Designing a minibinder against the flagellar secretion chaperone FliS

We begin with a phenylalanine, its ring exposed on a helix of our target, the flagellar secretion chaperone FliS from Alphaproteobacteria. A leucine and a valine follow on the same face, making a hydrophobic strip edged by arginines.

Here is the target: MNAHVHQRAAAAYGQAAQTIPPLRQIVMLYDGAILRLQEAKRAIAENRIEDRHRAVSKAAAIIDALHGCLDFERGGEVATHLDRFYTYVSFRMRLIDVRNDPSICDELIARLGEMRGSWAAIENSEPAATG

And here is the starting binder, 80 residues long: SLIKEILDALEERIEELENSEFSEENYFALLSLKSPFNFVFAWGKEYGDEDVEEKLKRAKELRKRFLKVLRRFEEERRRR

The predicted pose of the binder on its target:
């Protein structure tokens, strides 16, 4: 993995340096969204409608934040791809509440997990050289 | 289309709730529909669908039905 992929991924979010690397912060947000979808699925199975809605709302807020932070000028094609991905996820999340459908939770957990894996792989390939 | 899918699902759910009695479960189910409506109106034009104007008109009609059910449930909730 070369520095160009790492730089392009980081540029999609336009992040300044922080105590936690930007890619790690993104992975943590994905984990948070996945957790909330798992909670929503459990709430559906137990017919807890208010808890389902609360969990979906928290997951949607995380996705909206990830979506709203995209920097299309610096991120280019990567930002465009993520924009389409987050748009799709956002639509499907709202359908969880409308249909009370746990299969949508499963779909989104899988798709977010794949994208999380891509982010985590880039994070782990960070160059060993000090900057 | 994702907007058509949400509108189809919203219509089905609203129809069920229109024919339902007030209950706390039905009330919270109804309240949870606010987010899908807000999403459709905020993102509908940005989706680039050639039929977006018809879909937004449909969304407005469904929202009127939703608000009518919401008013009925809120009146029932307040009487208790």
């Amino acid at each position: 993995m070369n520095a160009h992929v790492h730089q392009r991924a980081a540029a999609a979010y336009g992040q300044a340096a922080q105590t936690i690397p930007p890619l790690r912060q993104i992975v943590m947000l994905y984990d948070g969204a996945i957790l909330r979808l798992q909670e929503a699925k459990r709430a559906i199975a137990e017919n807890r409608i208010e808890d389902r809605h609360r969990a979906v709302s928290k997951a949607a807020a995380i996705i909206d934040a990830l979506h709203g932070c995209l920097d299309f000028e610096r991120g280019g094609e990567v930002a465009t791809h993520l924009d389409r991905f987050y748009t799709y996820v956002s639509f499907r999340m709202r359908l969880i509440d409308v249909r009370n459908d746990p299969s949508i939770c499963d779909e989104l957990i899988a798709r977010l997990g794949e994208m999380r894996g891509s982010w985590a792989a880039i994070e782990n390939s960070e160059p060993a050289a000090t900057g | 289309s994702l907007i058509k899918e949400i509108l189809d699902a919203l219509e089905e759910r609203i129809e069920e709730l229109e024919n339902s009695e007030f209950s706390e479960e039905n009330y919270f189910a109804l309240l949870s529909l606010k987010s899908p409506f807000n999403f459709v109106f905020a993102w509908g034009k940005e989706y680039g669908d050639e039929d977006v104007e018809e879909k937004l008109k449909r969304a407005k009609e469904l929202r009127k039905r939703f608000l009518k059910v919401l008013r009925r449930f809120e009146e029932e909730r307040r009487r208790r």

That strip is the target's Phe91, Leu95 and Val98, and the binder lays its first two helices across it. All structures and binding effects here are predicted by computation, and none is measured. At each step, a script makes one or more swaps in the incumbent, the best binder so far.

1. We start with Ala9 to Glu, which the calculation strongly disfavors. The alanine, in the binder's first helix, rests against target Val98 and Arg99, while the variant has no reliable placement. Glutamate might seem a good partner for arginine, but it is probably too large and polar for this spot.

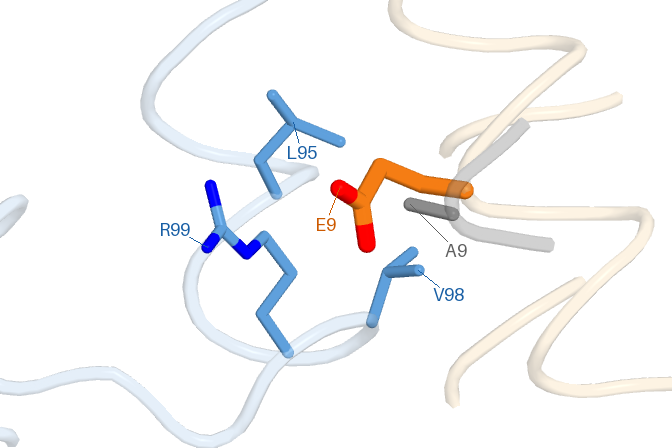
Ala9 to Glu, with the old side chain gray, the new one orange, and target Leu95, Val98 and Arg99 blue. Each close-up shows one of several predicted models, with close polar atoms joined by dashes; the text goes by what most predictions agree on, which may be fewer bonds.

2. Ile3 to Leu and Glu25 to Arg together are expected to enhance affinity, and both enter the incumbent. Leu3 only grazes target Phe91, where isoleucine sits closer. In the second helix, position 25 trades a hydrogen bond to target Asn47 for contact with target Ile49. Elsewhere, binder Arg13 gains a hydrogen bond to the target backbone, while binder Ser35 and Trp43 lose contacts. This comparison cannot separate the two swaps.

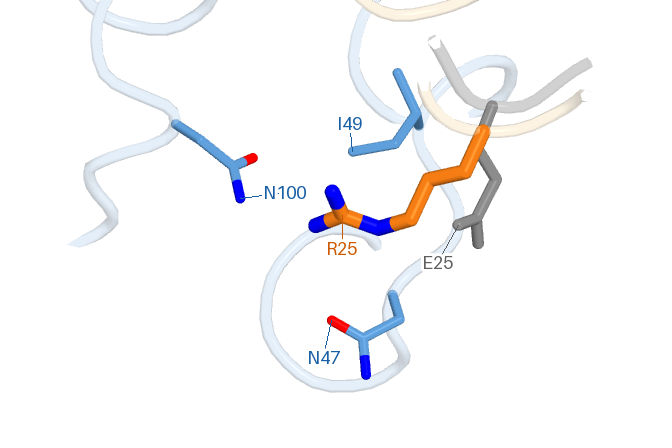
Glu25 to Arg, with target Asn47, Ile49 and Asn100.

3. Leu2 to Met leaves predicted affinity essentially unchanged, so leucine stays. Near the start of the first helix, it touches target Tyr88 and Phe91. Methionine keeps only Phe91, suggesting some latitude at this edge.

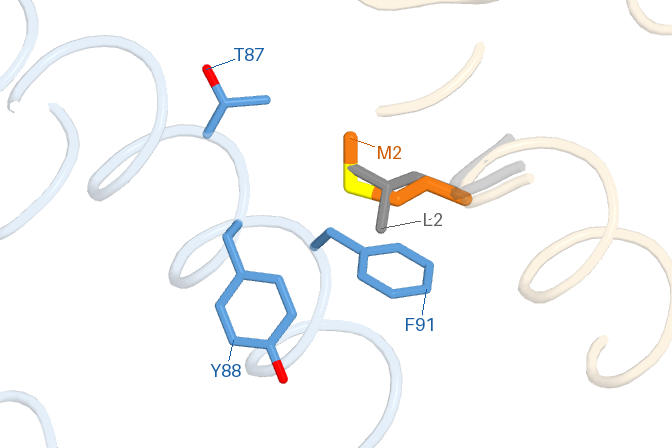
Leu2 to Met, with target Thr87, Tyr88 and Phe91.

4. Leu10 to Ser is expected to reduce affinity sharply. This first-helix leucine lies against target Val98, and with serine the binder finds no convincing position. A small hydroxyl side chain presumably leaves that hydrophobic surface poorly covered.

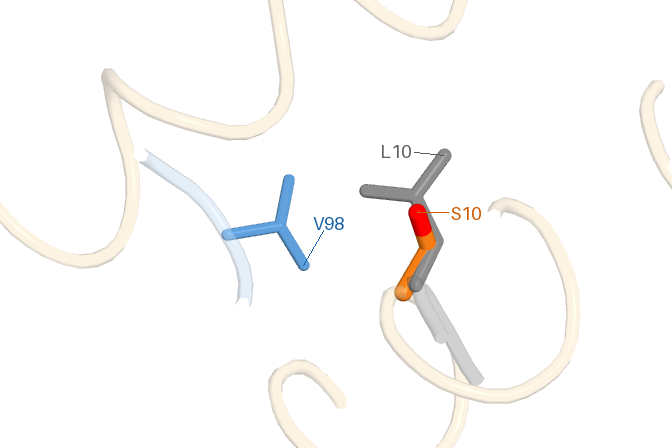
Leu10 to Ser, beside target Val98.

5. In the second helix, Pro36 to Glu is disfavored by the calculation. Glutamate keeps proline's contacts with target Arg94 and Val98 and adds a salt bridge to that arginine, but it also approaches the negative charge of target Asp97. Binder Ser32 loses touch with that aspartate, and binder Arg13 loses its backbone hydrogen bond. Repulsion and these losses may outweigh the new bridge.

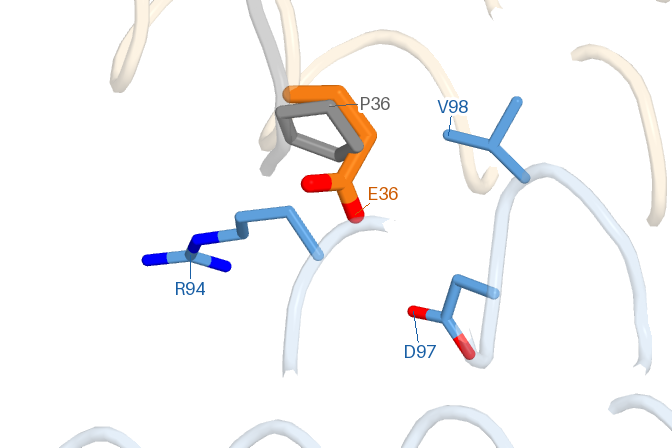
Pro36 to Glu, with target Arg94, Asp97 and Val98.

6. Now take Leu10 to Val, which the calculation heavily disfavors. Leucine's contact with target Val98 again gives way to an uncertain binding mode. Since valine is hydrophobic too, this position seems to need leucine's reach, or its greater comfort in a helix.

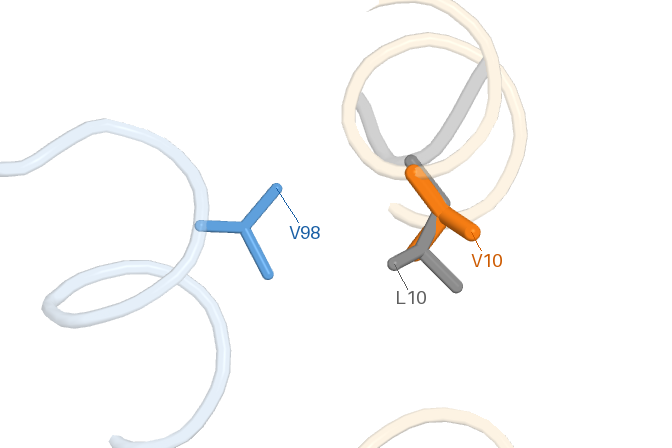
Leu10 to Val, beside target Val98.

7. Ile6 to Phe is expected to enhance affinity greatly, and it joins the incumbent. From the first helix, isoleucine meets target Phe91 and Leu95; the ring keeps both and reaches target Arg94 as well. Its broad face probably fills this space better, enough to offset contacts lost by binder Glu5 and Ala9, including Glu5's salt bridge to target Arg99.

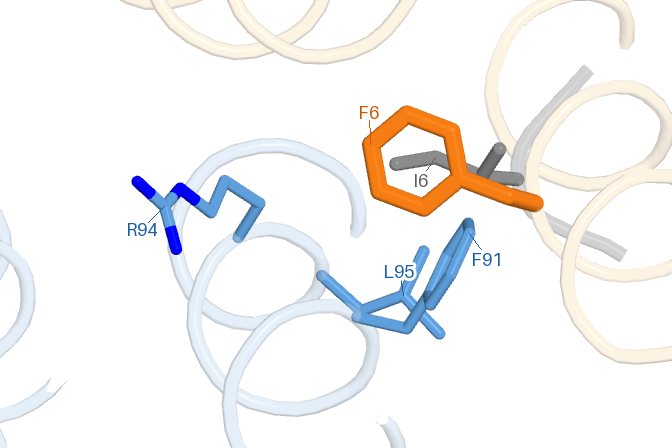
Ile6 to Phe, with target Phe91, Arg94 and Leu95.

8. With Ala9 to Gly, we get a design strongly disfavored by the calculation. Alanine now just brushes target Leu95, Val98 and Arg99, and glycine still brushes the latter two. So small a difference hardly explains the result; glycine's flexibility may destabilize the helix.

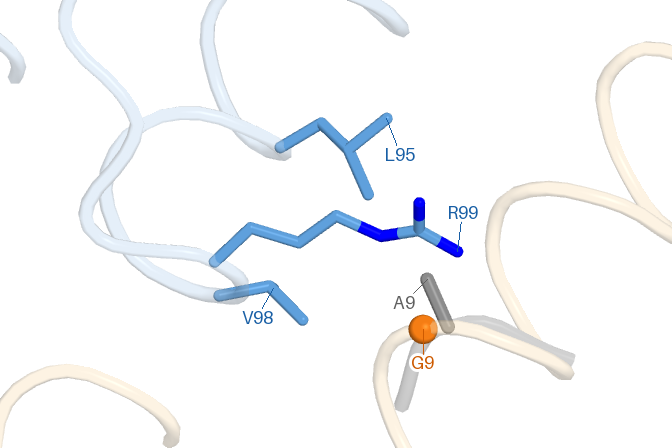
Ala9 to Gly, with target Leu95, Val98 and Arg99.

9. Pairing Phe6 to Trp with Phe28 to Tyr is expected to reduce affinity substantially. In the incumbent, Phe6 nestles among target Phe91, Arg94 and Leu95, while Phe28, on the second helix, skims target Ile49 and Glu50. The variant cannot be placed reliably. Tryptophan may be too bulky, but either swap could be responsible.

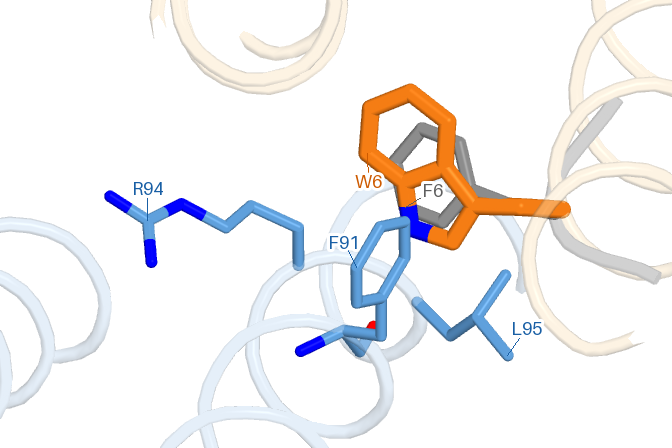
Phe6 to Trp, with target Phe91, Arg94 and Leu95.

10. Leu3 to Ile, a return to the starting residue, is favored by the calculation and carried forward. Both side chains contact target Phe91, so the benefit may lie in shifts elsewhere. Binder Pro36 gains contact with target Arg94, and binder Trp43 with target Phe91. The binder's loop residue Tyr47 leaves target His67 and Thr87 to hydrogen-bond with target Asp83. This hints that Arg25 supplies the gain in step 2, though the surrounding design has changed.

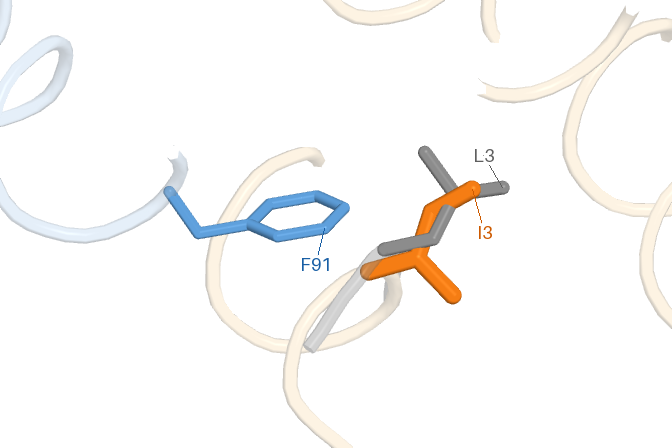
Leu3 to Ile, beside target Phe91.

11. This step combines Phe6 to Leu with Leu33 to Val, and the calculation strongly disfavors it. Position 6 still meets target Phe91, Arg94 and Leu95, and position 33, in the second helix, still meets target Val98. Binder Tyr47 loses its hydrogen bond to target Asp83. The smaller side chains may fit less snugly, but we cannot apportion the loss.

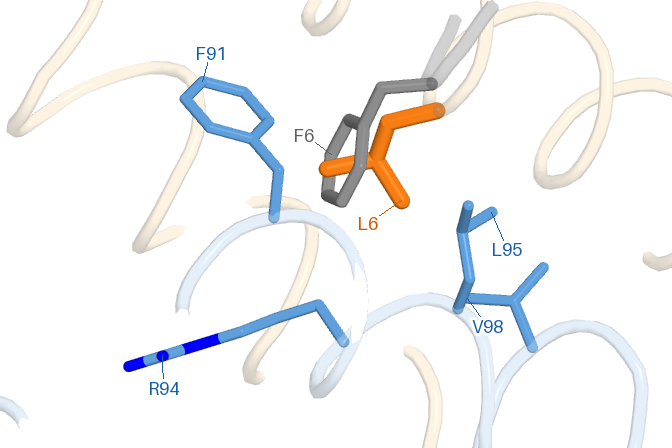
Phe6 to Leu, with target Phe91, Arg94, Leu95 and Val98.

12. Phe39 to Asn is expected to reduce affinity by a wide margin. This second-helix ring spans target Ser90, Phe91 and Arg94, whereas asparagine reaches only the arginine. It makes a hydrogen bond there, apparently poor compensation for the lost nonpolar surface.

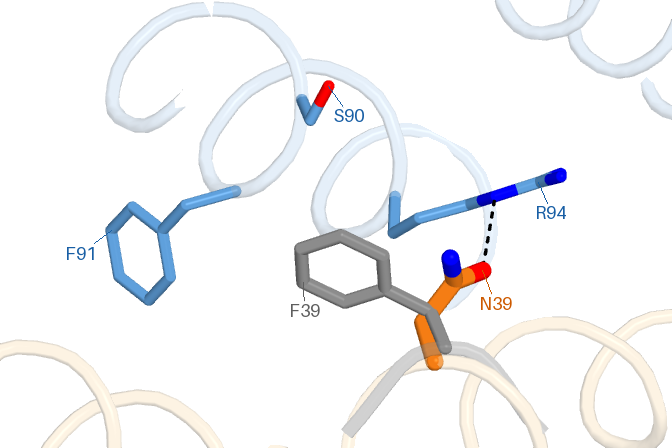
Phe39 to Asn, with target Ser90, Phe91 and Arg94.

13. What about Phe39 to Met? It is also strongly disfavored by the calculation. Methionine touches the same target residues as the ring, and binder Leu2 gains contact with target Thr87, so the contacts alone offer no explanation. Taken with asparagine, the result suggests that a flat, rigid aromatic shape matters here.

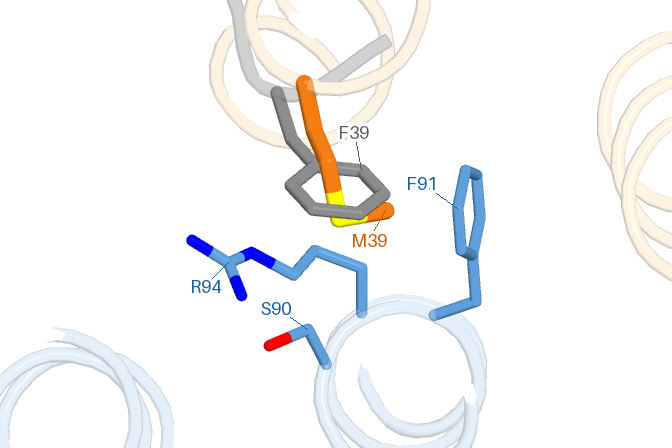
Phe39 to Met, with target Ser90, Phe91 and Arg94.

14. Farther along the second helix, Trp43 to Glu is expected to reduce affinity. Tryptophan leans on target Phe91, while glutamate finds no lasting partner, and binder Tyr47 loses its bond to target Asp83. A carboxylate is probably a poor substitute beside an aromatic ring.

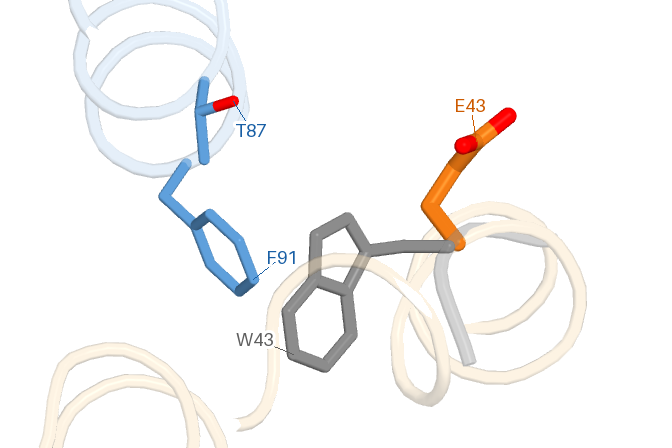
Trp43 to Glu, with target Thr87 and Phe91.

15. Leu33 to Val, this time alone, is heavily disfavored by the calculation. Leucine reaches target Val98, but the shorter valine here makes no consistent contact, so reach is a likely reason. This swap could account for the loss in step 11, leaving the effect of leucine at position 6 unresolved.

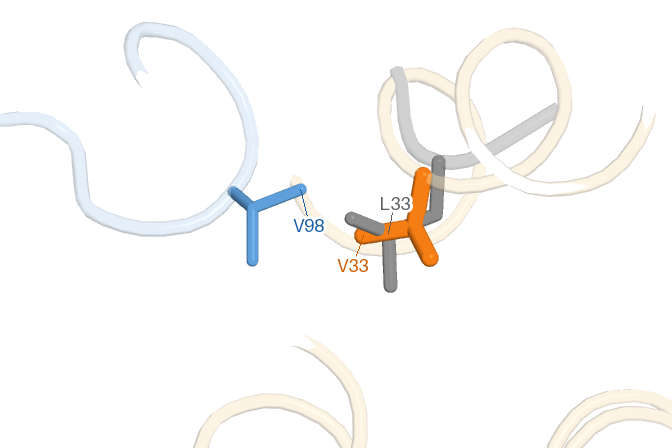
Leu33 to Val, beside target Val98.

16. Phe6 to Asp comes with Ser32 to Asn, and the pair is expected to reduce affinity severely. The incumbent's Ser32, in the second helix, hydrogen-bonds to target Arg52 and touches target His53 and Asp97. The variant has no dependable placement. Replacing the ring beside target Phe91 and Leu95 with a charge is a plausible cause, although the asparagine may contribute.

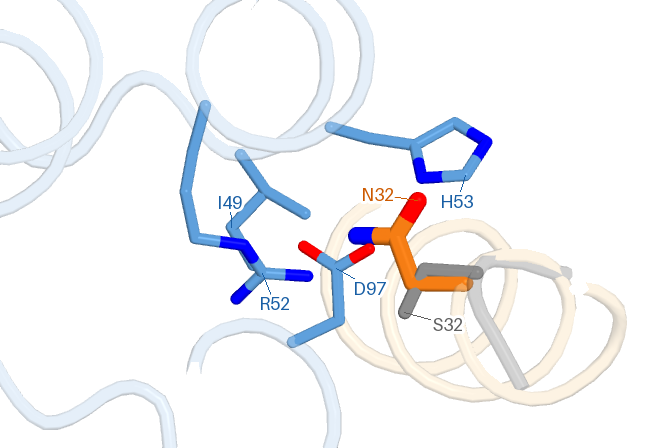
Ser32 to Asn, with the variant overlaid on the earlier design's pose, near target Ile49, Arg52, His53 and Asp97.

That leaves us with the best design overall: SLIKEFLDALEERIEELENSEFSERNYFALLSLKSPFNFVFAWGKEYGDEDVEEKLKRAKELRKRFLKVLRRFEEERRRR

It differs from the start by Ile6 to Phe and Glu25 to Arg. The calculation strongly favors it over the starting binder and predicts its interface with confidence.

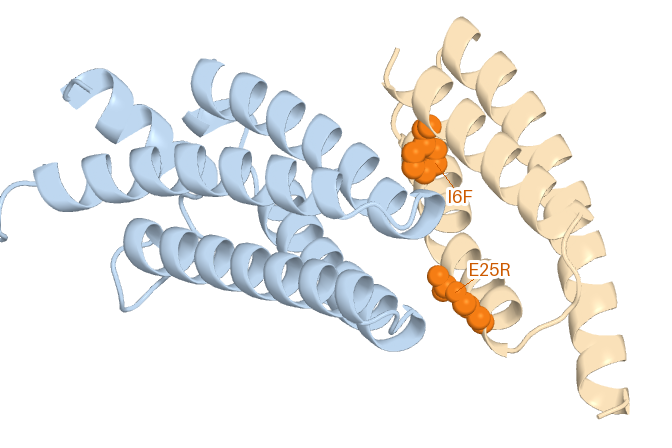
The final complex, with the target pale blue, the binder pale orange, and the changed side chains, Phe6 and Arg25, as orange spheres.

So what does FliS want from a binder? The predictions favor aromatic cover around its Phe91 and Arg94, with phenylalanine at binder positions 6 and 39, supported by binder Trp43 and Ile3. Around target Val98, they favor the full length of leucine at binder positions 10 and 33, with a small, helix-forming alanine at 9 and proline over glutamate at 36.

Polar contacts belong at the modelled rim. There, binder Glu5 pairs with target Arg92 and Arg99, while binder Arg13, Arg25, Ser32 and Tyr47 hydrogen-bond to the target's Val98 backbone, Asn47, Arg52 and Asp83, respectively. Their individual contributions remain untested.

The predictions argue against shortening the two central leucines, giving up the ring at binder position 39, putting glycine at 9, or placing acidic side chains on the hydrophobic strip, even with a target arginine within reach.